# Mutating a minibinder against a sodium:proton antiporter

The target is a sodium:proton antiporter from Pseudomonadota.

Target sequence: MRRVTAALGLTGRFVRALVLSAWQTVRVIFRASTDADRAPVPAFVRVRFAPMTETGAALLGCMVSLTPGTTTLDIDMGQHELLVHVLDRADIDGLVDGIRTDFEPGLLALFGTGEGA

Starting binder: DKLEKAAKIVLNNLELKVENMEKQYEAIKKKSDDDDEDDVELADKMYKFFKKQFKAFLKAIKKIIELLNQ

Co-folded model of the target and the binder:
């Protein structure tokens, strides 16, 4: 039952993140059409994730990439880091928080190895 | 119309992102041969569901853009 609960929770949090990202996408479209004074400043960020299997990390990377404004460029299983391109560096804290609170707990319940630093 | 142009740019970027995500997932999945088969199967099911939902979102955006062109 823990696997089913964790999978449902993770799926629900992903759907919530997708809906919020859709709203942000609409906001970006609207801003580009009405307010061009502030351009986003992209950034590359390395986000450490808790130890999990390659399967779990692959899914984490996909979930991040499926969020508008972020794209997973590389998954470093040796250091347990994601290399993520963010469209607007102002969103980095939100990205890190989303990984820590929305994705990582469910992924650890499903795919965690327990070998964290 | 600026709104339409912005929507097309966003849509094109999202489509490229799906292609890149698919390549990354398959590449990492090759390295997962030692992982538990039950975990791999669950992850594949979840990945397919997530991708399906994201593609439905893209299709909705495409439809909205088509309506704006009328």
């Amino acid at each position: 039952m823990r696997r089913v609960t964790a999978a449902l929770g993770l799926t629900g949090r992903f759907v919530r993140a997708l809906v919020l990202s859709a709203w942000q996408t609409v906001r970006v479209i609207f801003r580009a059409s009405t307010d061009a004074d502030r351009a986003p400043v992209p950034a590359f960020v390395r986000v450490r994730f808790a130890p999990m299997t390659e399967t779990g990390a692959a899914l984490l990377g996909c979930m991040v990439s499926l969020t508008p404004g972020t794209t997973t460029l590389d998954i470093d299983m040796g250091q347990h880091e994601l290399l993520v391109h963010v469209l607007d560096r102002a969103d980095i804290d939100g990205l890190v928080d989303g990984i820590r609170t929305d994705f990582e707990p469910g992924l650890l319940a499903l795919f965690g190895t327990g070998e964290g630093a | 119309d600026k709104l339409e142009k912005a929507a097309k740019i966003v849509l094109n970027n999202l489509e490229l992102k799906v292609e890149n995500m698919e390549k990354q997932y398959e590449a990492i999945k090759k390295k997962s041969d030692d992982d538990d088969e039950d975990d791999v199967e669950l992850a594949d099911k979840m990945y397919k569901f997530f991708k399906k939902q994201f593609k439905a979102f893209l299709k909705a955006i495409k439809k909205i853009i088509e309506l704006l062109n009328q």

Every structure and binding effect described here is computed, not measured.

## Proline in place of Lys2

Where proline replaces the binder's Lys2, predicted affinity climbs. Both residues rest against target Ser33, so the contacts do not explain the gain. Proline often suits the start of a helix and may steady this one. The mutation is kept.

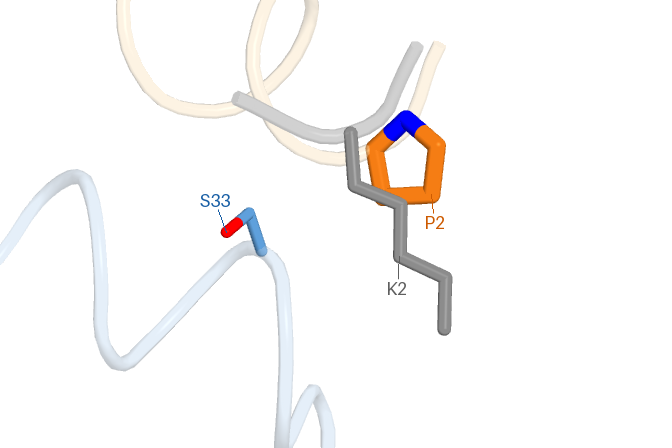
Proline (orange) in place of binder Lys2 (gray), with target Ser33 (blue). Here and below, any dashes link polar atoms that lie close in one sampled model; the text follows the consensus of the predictions, so the two can differ.

## Alanine in place of Pro2, leucine in place of Gln24, tyrosine in place of Phe50

For this mutant, computed binding is about steady. Ala2 still meets target Ser33. Leu24 trades hydrogen bonds to the target backbone for packing against target Thr72 and Ile75, while Tyr50 adds a hydrogen bond to target Thr11. Gains and losses may cancel, and none of the mutations is kept.

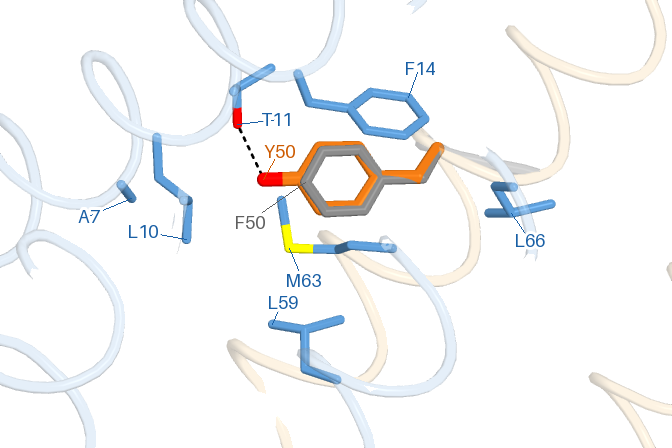
Tyrosine in place of Phe50, with target Thr11, Phe14, Leu59 and Met63.

## Threonine in place of Met21, phenylalanine in place of Tyr25 and Tyr47

In this mutant, modelled recognition of the target is better. All three positions still touch target Cys62, and Phe47 reaches target Leu66 as position 21 leaves it. Shedding the tyrosine hydroxyls plausibly suits this largely nonpolar patch, though no mutation can be credited alone. All three carry forward.

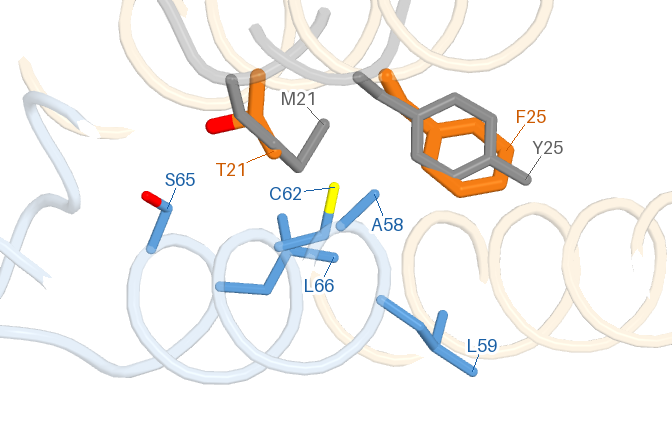
Threonine in place of Met21 and phenylalanine in place of Tyr25, with target Ala58, Cys62, Ser65 and Leu66.

## Glutamate in place of Lys17

Predicted affinity after this mutation is reduced. Lys17 donates hydrogen bonds to the backbone of target Ser65, Thr67 and Thr70. Glutamate bonds to target Thr71 instead, and its inability to donate to backbone carbonyls probably explains the loss. Lysine stays.

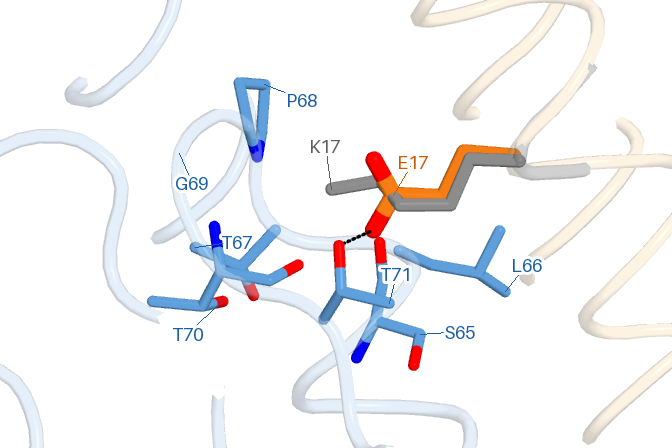
Glutamate in place of Lys17, with target Ser65 through Thr71.

## Histidine in place of Lys17

Relative to the best design so far, histidine here is predicted to make a poorer binder. It keeps the backbone hydrogen bond to target Ser65 but seems too short to bridge to Thr67 and Thr70 as well. Lysine again stays.

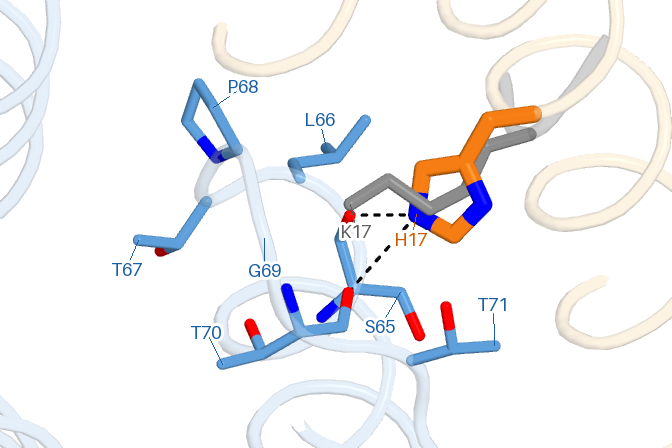
Histidine in place of Lys17, with target Ser65 through Thr71.

## Alanine in place of Ser32, methionine in place of Lys51

With this pair applied, binding is expected to weaken. Ala32, like serine, only grazes target Glu54 and Thr55, while Met51 settles against target Leu66. Elsewhere, binder Lys17 loses its packing with target Thr71, but the contacts give no clear cause. Both mutations are dropped.

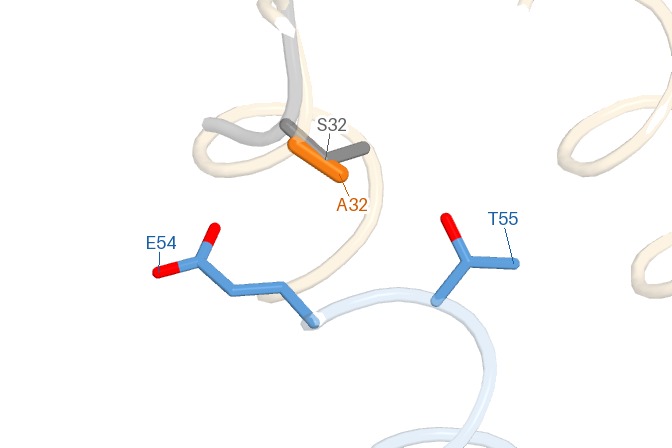
Alanine in place of Ser32, with target Glu54 and Thr55.

## Asparagine in place of Leu3 and Phe25, valine in place of Thr21, tryptophan in place of Phe57

Where these mutations are made, computed affinity falls. Asn3 hydrogen-bonds to target Ser33 but leaves Phe30, and Asn25 largely withdraws from target Ala58 and Cys62. Val21 adds contact with target Leu66, and Trp57 bonds to the backbone of target Leu18. Lost nonpolar packing may outweigh these additions, and the set is discarded.

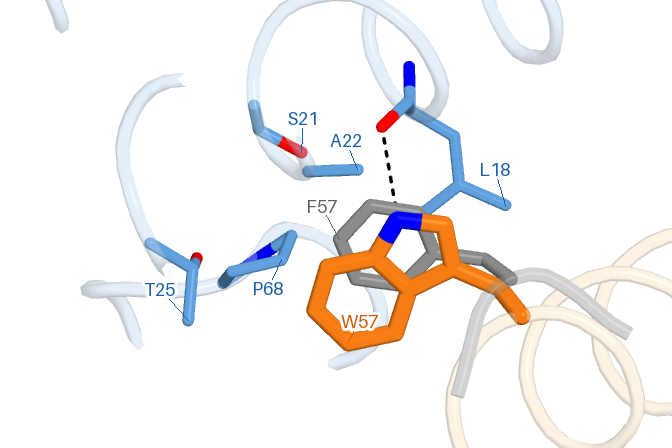
Tryptophan in place of Phe57, with target Leu18, Ala22, Thr25 and Pro68.

## Lysine in place of Ile65

For this mutation, predicted binding is lower. Binder Ile65 lies against target Ile29, whereas lysine finds no lasting partner, presumably because its charge suits that hydrophobic surface poorly. Isoleucine is retained.

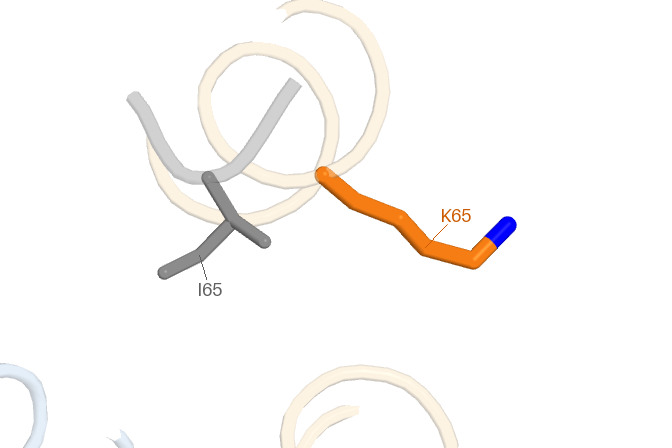
Lysine in place of Ile65, with the old binder overlaid on the new pose.

## Glutamine in place of Phe54

In this mutant, modelled recognition is far poorer. Phe54 spans target Leu18, Leu66, Thr67 and Pro68; glutamine retains only Leu18, and binder Phe57 also loses target Pro68. A long polar side chain seems ill suited to this mostly nonpolar site, and the mutation is dropped.

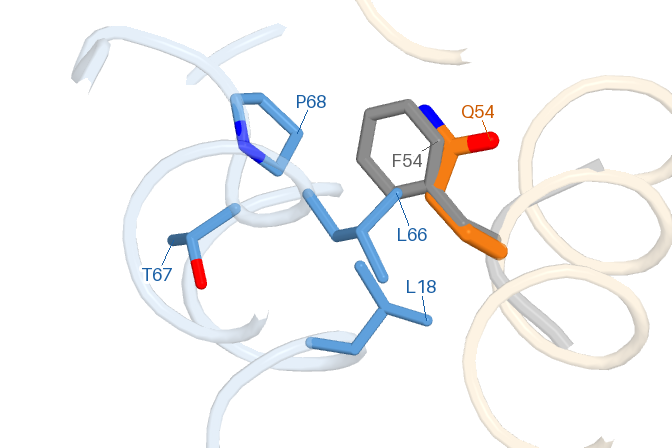
Glutamine in place of Phe54, with target Leu18, Leu66, Thr67 and Pro68.

## Aspartate in place of Lys17, leucine in place of Phe50

Computed affinity after these mutations is sharply reduced. Asp17 bonds to target Thr71 but forfeits lysine's backbone hydrogen bonds, and Leu50 loses target Leu59. The earlier mutants at position 17 make aspartate the likelier cause. The pair is discarded.

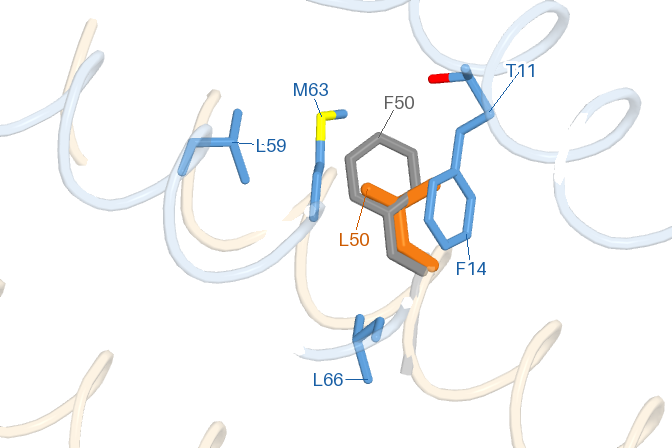
Leucine in place of Phe50, with target Thr11, Phe14, Leu59 and Met63.

## Valine in place of Ser32, leucine in place of Phe50

Relative to the best design so far, this pair is predicted to make a better binder. Val32 leans on target Glu54, which serine hardly reaches, and Leu50 keeps target Thr11, Phe14 and Met63. Both carry forward. Neither is tested alone, but leucine is evidently tolerated, further implicating aspartate in the previous mutant.

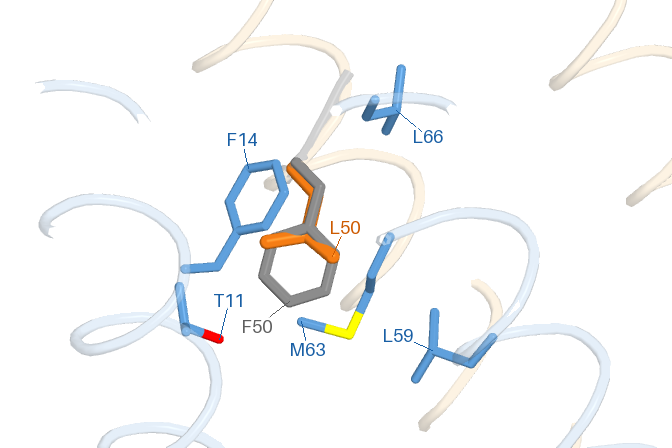
Leucine in place of Phe50, with target Thr11, Phe14, Met63 and Leu66.

## Asparagine in place of Leu3, tryptophan in place of Met46, tyrosine in place of Leu50

With these applied, binding is expected to be much weaker. The mutant cannot be placed reliably on the target, so its contacts are unknown. Tryptophan may crowd the space Met46 fills among target Ala7, Leu10 and Leu59, especially beside a larger residue 50, while asparagine may give up Leu3's hydrophobic packing. None is kept.

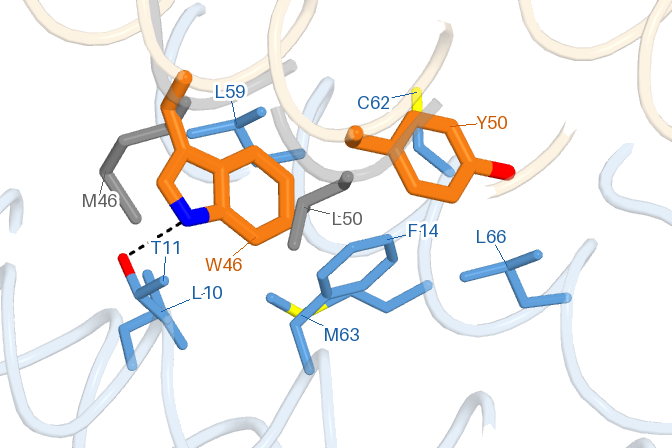
Tryptophan in place of Met46 and tyrosine in place of Leu50, with target Leu10, Phe14, Leu59 and Met63.

## Glutamate in place of Asp38, isoleucine in place of Leu42 and Gln53, threonine in place of Phe54

In this mutant, predicted recognition is better. Glu38 forms a salt bridge with target Arg3 that the shorter aspartate lacks. Position 42 shifts from target Leu110 to Arg3, and Ile53 gives target Val15 a nonpolar neighbour. Thr54 loses most of phenylalanine's packing, so the ring is dispensable here, although the other mutations may mask a cost. All four carry forward.

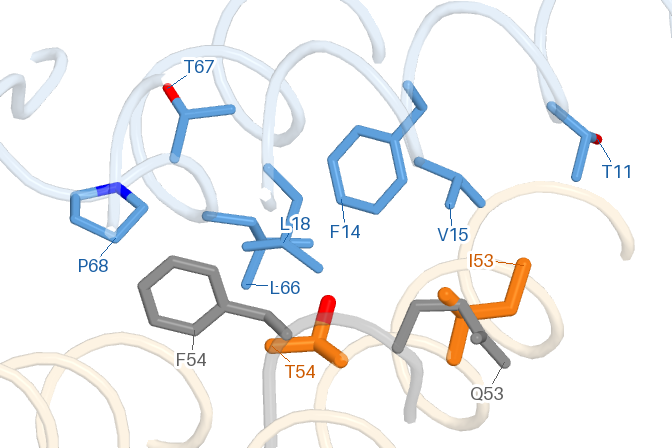
Threonine in place of Phe54 and isoleucine in place of Gln53, with target Phe14, Val15, Leu18 and Leu66.

## Alanine in place of Ile9, methionine in place of Leu14 and Leu50, leucine in place of Phe57

Modelled affinity after these mutations is reduced. Ala9 nearly loses target Ile29, and Leu57 no longer reaches target Ala22. The methionines preserve the leucines' contacts, with Met14 adding target Pro68, so the two smaller side chains are the likelier cause. The set is dropped.

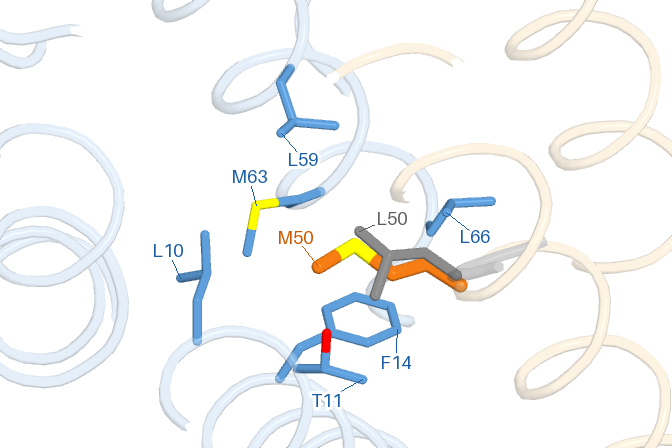
Methionine in place of Leu50, with target Phe14, Leu59 and Met63.

## Glutamine in place of Lys17 and Asp39, asparagine in place of Ala43, tyrosine in place of Phe57

Relative to the best design so far, this mutant is computed to be a far poorer binder. No trustworthy complex emerges to explain why. The mutations may disturb Lys17's hydrogen bonds, the packing of Asp39 and Ala43 against target Phe111, and Phe57's fit against target Leu18, Val19 and Ala22. None is retained.

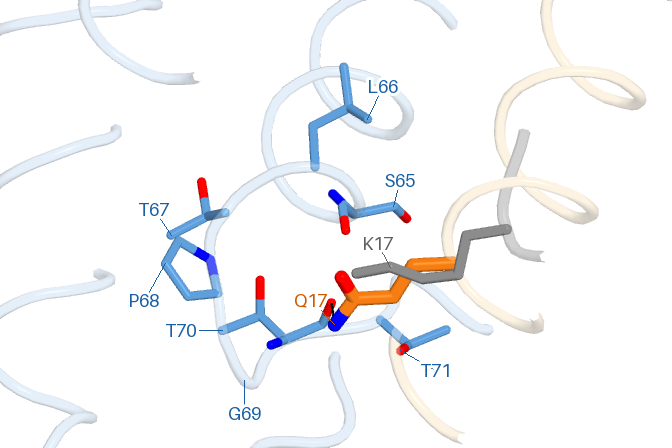
Glutamine in place of Lys17, with target Ser65 through Thr71.

## Leucine in place of Val10 and Val18

With both leucines introduced, binding is expected to decline. Binder Leu10 keeps target Thr25, Val26 and Pro68 and adds Ala22, while binder Leu18 still meets target Leu66. The contacts do not explain the decline, though extra bulk may fit less comfortably. The valines stay.

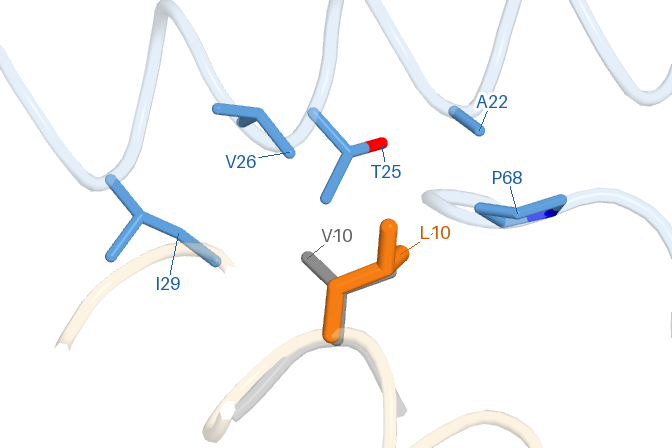
Leucine in place of Val10, with target Ala22, Thr25, Val26 and Pro68.

## The best design and what the target wants

Best design: DPLEKAAKIVLNNLELKVENTEKQFEAIKKKVDDDDEEDVEIADKMFKFLKKITKAFLKAIKKIIELLNQ

This binder carries Pro2, Thr21, Phe25, Val32, Glu38, Ile42, Phe47, Leu50, Ile53 and Thr54. It is predicted to bind far better than the starting design, with a confidently modelled interface.

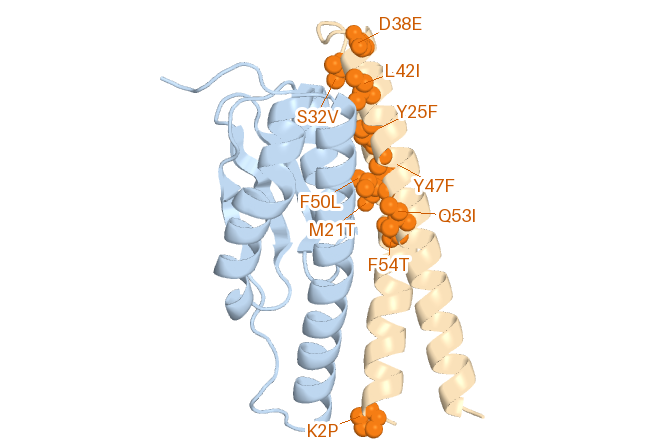
The final complex, with the target pale blue, the binder pale orange and mutated side chains as orange spheres.

The predictions most consistently favor lysine at binder position 17, donating hydrogen bonds to the backbone of target Ser65, Thr67 and Thr70. Around it, they favor nonpolar packing: Pro2, Leu3 and Ile9 along target Ile29 and Phe30; Phe25 and Phe47 at target Cys62; and Met46, Leu50, Ile53 and Phe57 along the target helix from Ala7 to Ala22. At the edge, the favored design sets Val32 against target Glu54 and an acidic Glu38 against target Arg3. Most of these preferences rest on grouped mutations and are correspondingly less certain.

The predictions argue against replacing binder Lys17, and against glutamine at 54 or lysine at 65. More tentatively, they disfavor polar side chains at 3 and 25, smaller ones at 9 and 57, and added bulk at 10, 18 and 46.